# Side-chain swaps in a nanobody against an FeS assembly SUF system protein

The starting design is a nanobody (VHH) of 125 residues that has no well-defined seat on its target, an FeS assembly SUF system protein from Micrococcaceae. Every complex described here is modeled and every binding outcome is predicted from those models, not measured.

Target sequence: MTETVQARPSQEEIEEVLKEVIDPELGVNIVDLGLLYGMRWDDNGVLILDLTLTTAACPLQDVIEEQVEANLDSVVAEWRVNWVWMPPWDPNALLRTVAI

Starting design: QVQLVESGGGLVQTGGSLRLSCAASGRTSDIKRMGWFRQAPGKEREFVSSIKLKNGGTFYANSVKGRFTISRDNAKNTVYLQMNSLKAEDTAVYYCAARGRASGSFTDDTGDHYWGQGTQVTVSS

Backbone model:
Amino acid sequence: MTETVQARPSQEEIEEVLKEVIDPELGVNIVDLGLLYGMRWDDNGVLILDLTLTTAACPLQDVIEEQVEANLDSVVAEWRVNWVWMPPWDPNALLRTVAI
Amino acid sequence: QVQLVESGGGLVQTGGSLRLSCAASGRTSDIKRMGWFRQAPGKEREFVSSIKLKNGGTFYANSVKGRFTISRDNAKNTVYLQMNSLKAEDTAVYYCAARGRASGSFTDDTGDHYWGQGTQVTVSS
């Protein structure tokens, strides 16, 4: 029996899935808002998403995490959100990434 | 609340097999993930395997991939761990765990897991 390593989705595939996750205050997805600071796989194969918010509010964290679950859970076996408050969100990230 | 009851532990020789069961009761509609951790004497509890109850997605620690299989029977609120090709280093108390949160990895045992009482698995040469 060979130990099977499931193919990991690429960073681009994960980002495309995360574009379905909408910041409820601004109505724009978290990738285009620049709220996704990065992603990495830990030693156990868990995807860690480094996310921030436009404001630090507990109800917004829950809303975002529920949307991540709804969209990512079928694509990635194990994932978690690591909430990052430094550096603070830069509103200019919206200007660099989103054509309105 | 949620109660978890493990069964199926015991003594087995190296290369042998055991099947663990974990039955969940109580407010089981809130549970999204179930799985197994283990703790050998003098060691920290470590993740073994998990399964997502909604879609059946499975995840395994590298040390057990290819030897252990997790499965579920949602009608019985029960998960199973089939352990094959057992090694001495698999000796531990095996704990069933359940988690209802959308966020956070199941593998991190510092979260809000519900825990069973554990069942001893001993692998002798």

Residues are numbered sequentially along each chain, not by an antibody scheme. Each step makes one swap in the incumbent, the best design so far.

## Step 1: S105→L

Swapping S105→L in the binder's CDR3 loop weakens predicted binding. Leucine replaces a small hydroxyl side chain with a larger hydrocarbon, but neither version docks reliably, so contacts cannot explain the loss. The starting design remains the incumbent.

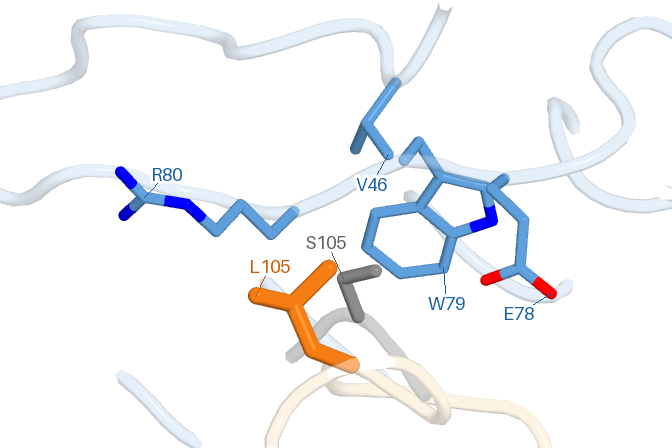
The S105→L swap, with the old side chain in gray, the new one in orange and target residues V46, E78, W79 and R80 in blue. The close-ups each come from a single predicted structure, whose polar contacts are dashed; the text counts only contacts that most of the models share.

## Step 2: F59→S

With F59→S in CDR2, the nanobody is predicted to bind more tightly. It now has a definite position on the target, although S59 itself makes no consistent contact. Removing the bulky ring may help indirectly, but the contacts do not show how. S59 is carried forward.

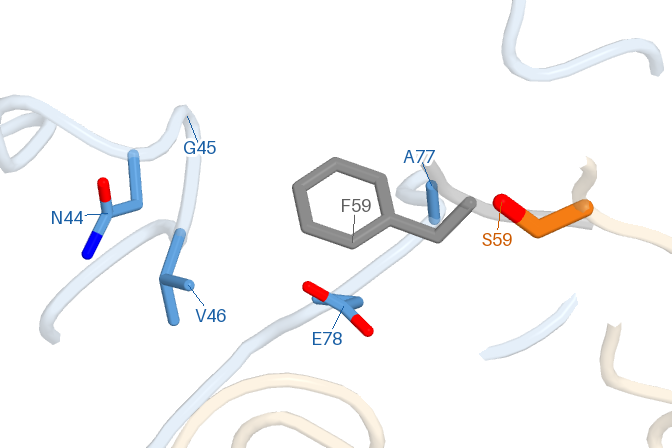
The F59→S swap, shown with target N44, V46, A77 and E78.

## Step 3: T107→R

The CDR3 swap T107→R ranks lower than the incumbent and is dropped. Threonine only grazes target E78. Arginine could in principle pair with that acid, yet the variant has no dependable placement, which suggests that a nearby opposite charge is not enough to accommodate a long side chain.

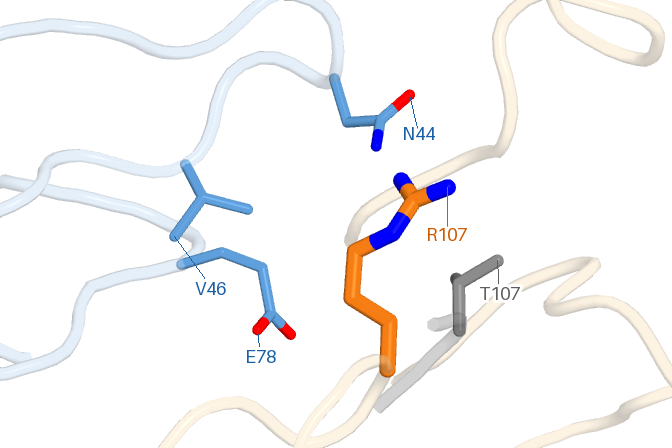
The T107→R swap beside target N44, V46 and E78.

## Step 4: D108→Y

D108→Y, also in CDR3, brings a predicted loss. Aspartate forms a hydrogen bond with target N44, whereas the tyrosine variant cannot be placed with confidence. A large ring may fit poorly where a short polar group reaches its partner. The incumbent is unchanged.

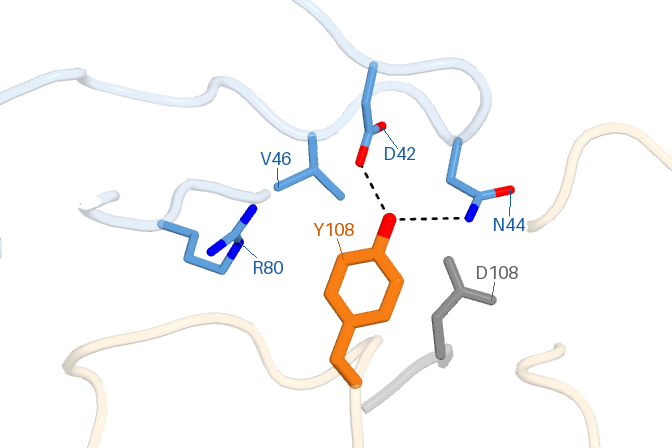
The D108→Y swap with target D42, N44, V46 and R80.

## Step 5: N55→G

Predicted binding is weaker after N55→G in CDR2, so N55 stays. Asparagine brushes target D73 and S74, and with glycine the docking becomes uncertain. Such light contacts hardly explain the result, though glycine may make the loop too flexible.

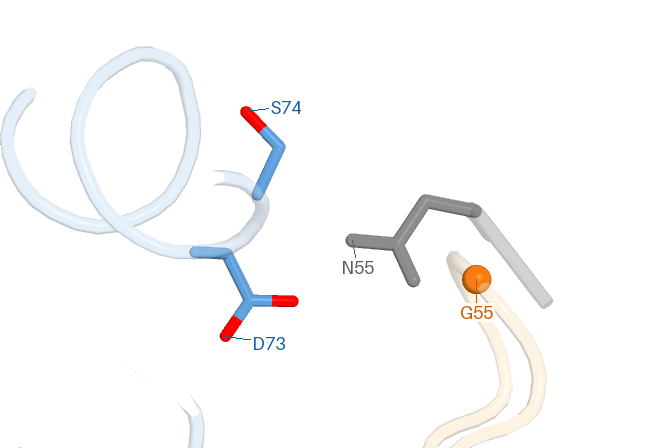
The N55→G swap near target D73 and S74.

## Step 6: D108→K

The D108→K variant is predicted to bind much more weakly and is discarded. It gives up the aspartate that bonds to target N44 and finds no clear position. A positive charge might seem suited to this acidic target, but lysine, like tyrosine, may be too large for this spot.

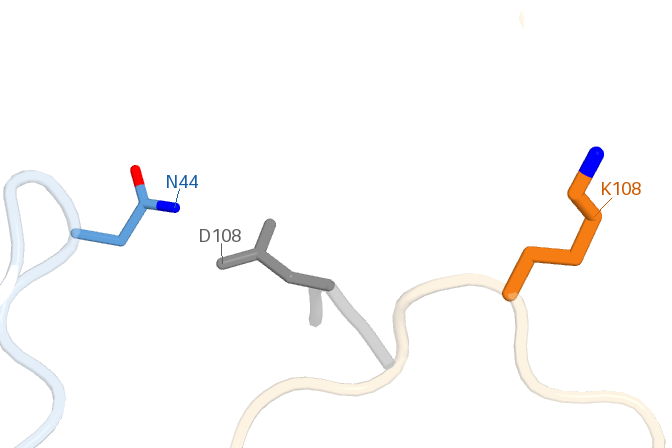
The D108→K variant laid onto the earlier design's pose, with target N44.

## Step 7: R33→E

Reversing a charge in CDR1 with R33→E causes a large predicted loss. Arginine forms a salt bridge with target E78, while the glutamate variant has no reliable pose. The likely cause is that an attraction becomes a repulsion between acids. R33 is retained.

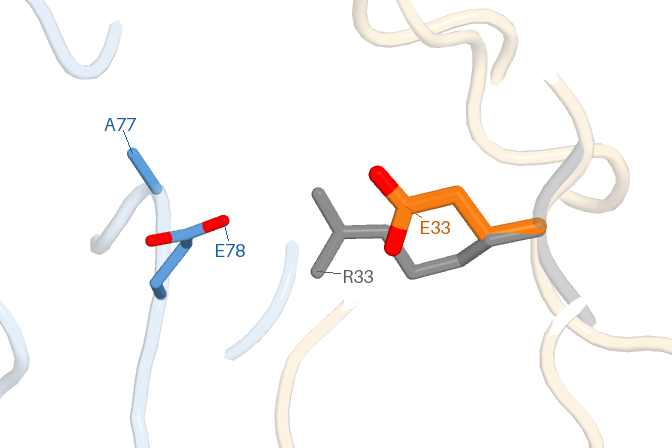
The R33→E variant laid onto the earlier design's pose, with target A77 and E78.

## Step 8: S103→N

S103→N in CDR3 makes predicted binding much stronger. Serine rests against target W79. Asparagine reaches farther, lying against target E65 and V81 and forming hydrogen bonds with E65 and the backbone of V81. Its amide, which can both donate and accept hydrogen bonds, thus spans a target helix and a strand.

Contacts appear elsewhere too: binder K32 forms a salt bridge with target E66, binder A102 settles against that same glutamate, and binder S105 meets target V46. One well-placed amide seems to help seat the surrounding loops. This variant becomes the incumbent.

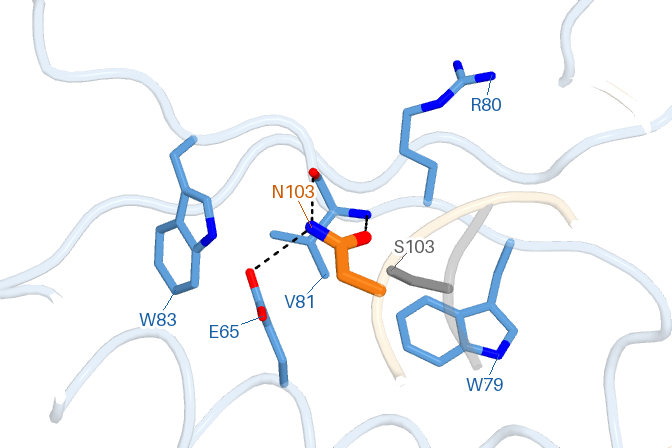
The S103→N swap among target E65, W79, R80, V81 and W83.

## Step 9: T107→R

Repeated on the new incumbent, T107→R leaves predicted binding about the same. Where threonine skims target E78, arginine lies against target N44 and V46 and donates a hydrogen bond to the N44 backbone. Binder S105 also gains a backbone-to-backbone hydrogen bond with target W79.

The cost of ordering a flexible arginine may cancel these additions, and T107 is kept. Comparison with step 3 shows that the same swap can fare differently once the rest of the loop has changed.

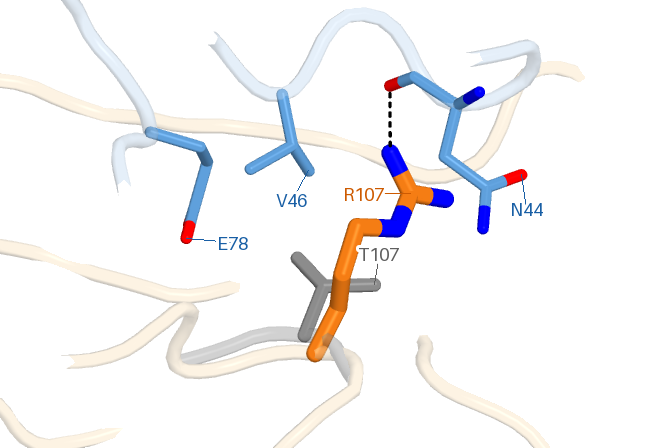
The T107→R swap in the design carrying N103, with target N44, V46 and E78.

## Step 10: D108→T

D108→T yields a predicted gain and is carried forward. Aspartate bonds to target N44 but sits close to the like charge of target D42. Neutral threonine stays in contact with N44 and forms a hydrogen bond with target R80. The design ranks higher even though binder R33 loses its salt bridge with target E78.

Threonine plausibly relieves the repulsion while remaining short and polar. Tyrosine and lysine, tried on an earlier incumbent, also remove the negative charge, but both are much bigger.

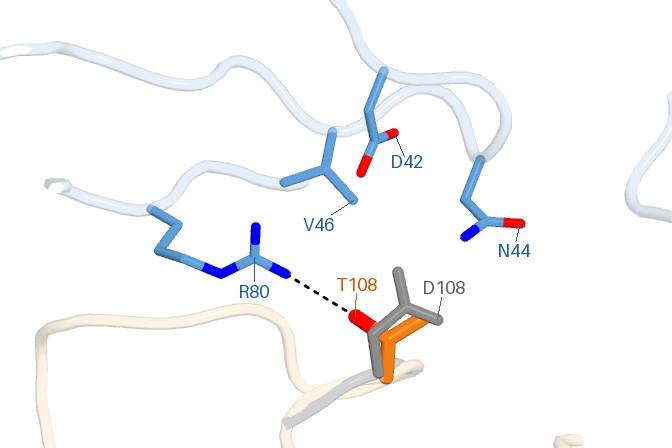
The D108→T swap with target D42, N44, V46 and R80.

## Step 11: K32→Y

The design ranks far lower with K32→Y in CDR1. Lysine forms salt bridges with E66 and E69 on the target helix. Tyrosine still lies against E69, and it touches and hydrogen-bonds to target D73, but it has no charge to offer. Binder A102 also loses contact with target E66, and binder T108 its bond to target R80.

In return, binder R33 engages target A77 and E78, and binder A102 meets target W79. These additions apparently cannot make up for what is lost, notably the charge pairing on the helix. K32 stays.

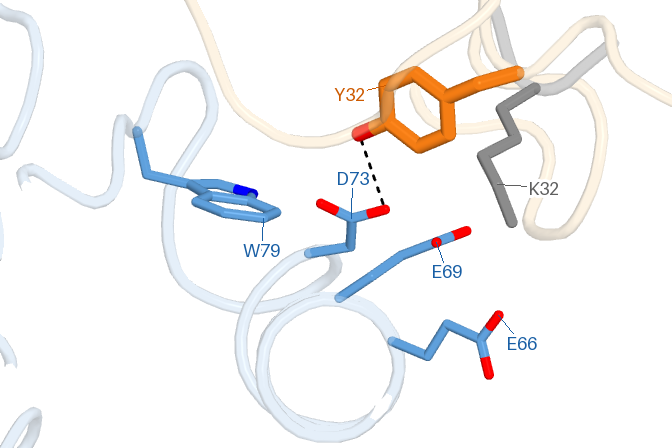
The K32→Y swap with target E66, E69, D73 and W79.

## Step 12: D109→P

A large predicted loss follows D109→P in CDR3. Aspartate forms a salt bridge with target R80, whereas proline makes no lasting contact, and neighboring T108 loses its hold on target N44 and R80. New salt bridges from binder R33 to target D73 and E78, and contact between binder T107 and E78, do not compensate.

Proline both removes the charge and restricts the backbone, and this swap cannot separate the two effects. The incumbent keeps D109.

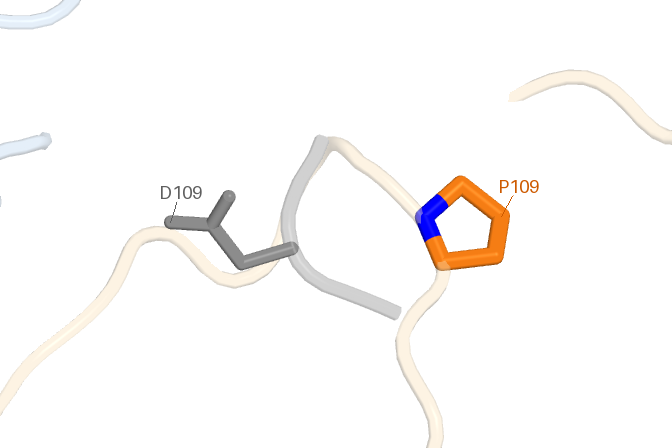
The D109→P swap, with the old binder laid onto the new pose and no target residue near enough to draw.

## Step 13: G104→R

With G104→R in CDR3, predicted binding is much weaker, and the swap is rejected. Glycine lightly touches target W79 and R80, and the arginine variant has no settled placement. There may be no room for a large side chain, the loop may need glycine's backbone freedom, or target R80 may repel the new charge.

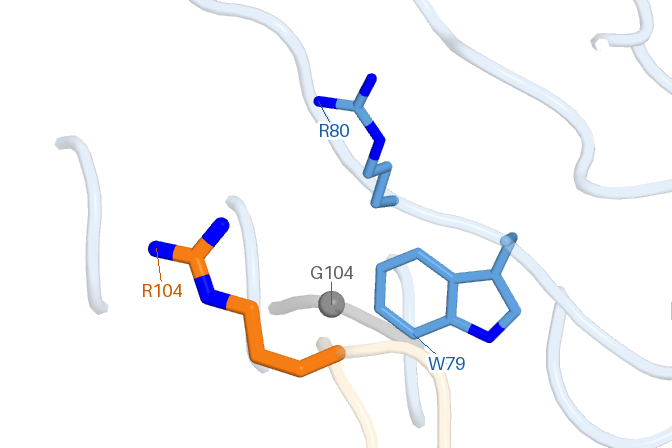
The G104→R swap beside target W79 and R80.

## Step 14: R33→K

R33→K ranks about level with the incumbent and is not adopted. By now arginine has no persistent partner, and lysine only brushes target D73. Keeping the positive charge appears harmless here, in contrast to reversing it in step 7, when the position held a salt bridge.

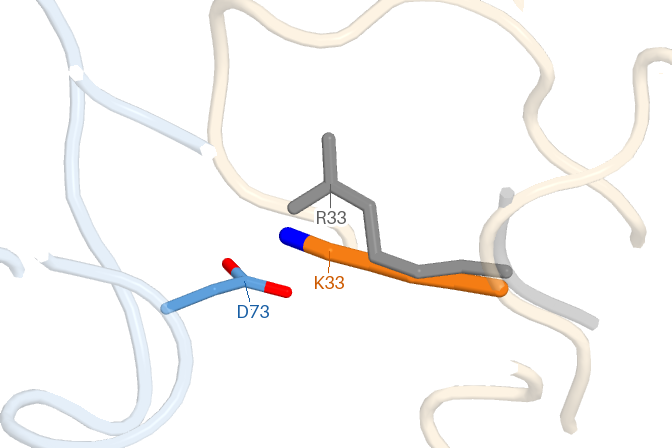
The R33→K swap near target D73.

## Step 15: N55→Q

Predicted binding is essentially unchanged by N55→Q, so N55 remains. Asparagine has glancing contact with target D73 and S74, and glutamine with D73 alone. Together with the loss for glycine, this suggests that having a side chain here matters more than its exact length.

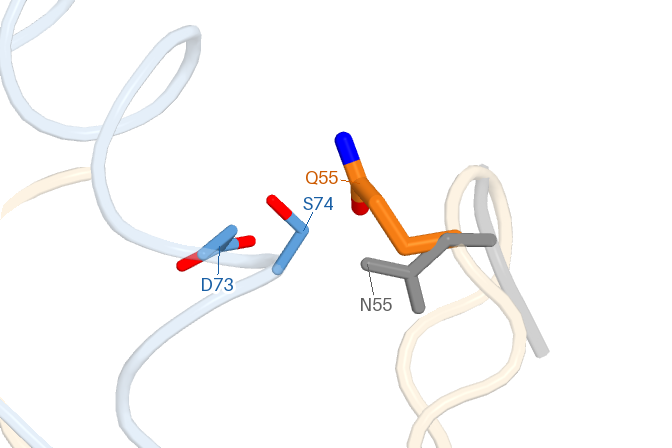
The N55→Q swap near target D73 and S74.

## Step 16: N103→V

After N103→V, the nanobody is predicted to bind far more weakly. Asparagine nestles against target E65, W79 and V81, with hydrogen bonds to E65 and the V81 backbone. Valine's branched, nonpolar side chain cannot make those bonds, and the docking becomes uncertain. Since serine also ranks far below asparagine, the position seems to need both reach and polarity. N103 is kept.

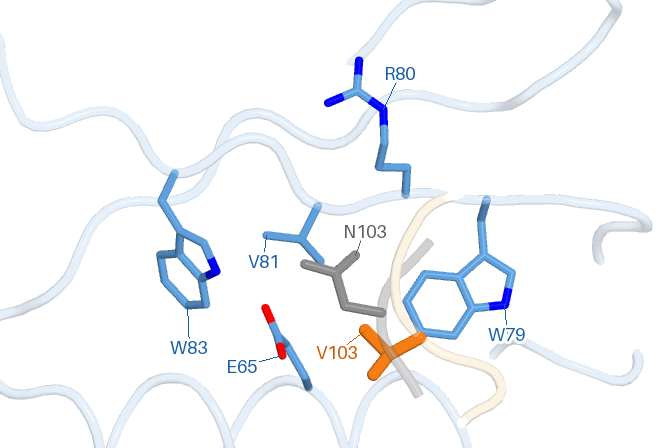
The N103→V swap among target E65, W79, R80, V81 and W83.

## The design with F59→S, S103→N and D108→T

The best design overall is the incumbent from step 10, which carries F59→S, S103→N and D108→T. It is predicted to bind much more tightly than the starting design, and its interface is modeled with confidence.

Final design: QVQLVESGGGLVQTGGSLRLSCAASGRTSDIKRMGWFRQAPGKEREFVSSIKLKNGGTSYANSVKGRFTISRDNAKNTVYLQMNSLKAEDTAVYYCAARGRANGSFTTDTGDHYWGQGTQVTVSS

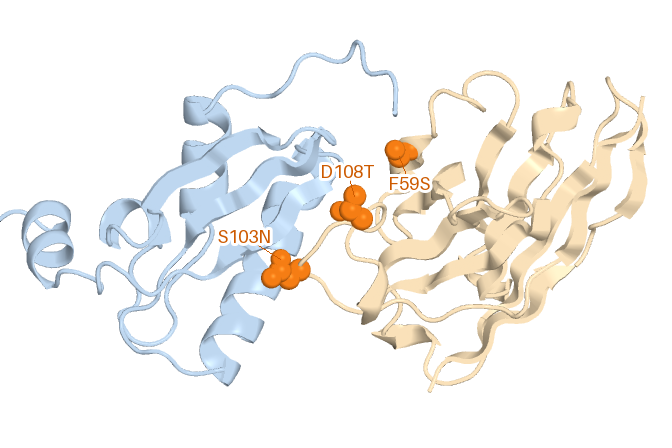
The whole final complex, with the target in pale blue, the binder in pale orange and the side chains that differ from the start as orange spheres.

## What this target wants from a binder

Along the target's acidic helix, the predictions favor positive side chains. Binder K32 pairs with target E66 and E69, and the small A102 fits against the same residues. Binder K52, which is never varied, forms a salt bridge with target D73 and hydrogen bonds with the backbone of D73, V76 and A77.

Along the target's strands, the predictions favor a CDR3 with compact polar side chains at the key sites. Asparagine at binder position 103 links target E65 to V81, with glycine beside it at 104. Binder S105 touches target V46 and bonds to target E78, which also takes hydrogen bonds from the backbone of binder F106 and T107. A short, neutral threonine at 108 suits target N44 and R80, and aspartate at 109 answers the charge of R80. Away from the steady contacts, serine is preferred to phenylalanine at binder position 59.

In the binder, the predictions argue against tyrosine at 32, an acid at 33, glycine at 55, valine at 103, proline at 109, and large side chains at 104, 105 or 108. They favor matching local charge, size and hydrogen bonding over simply adding contacts.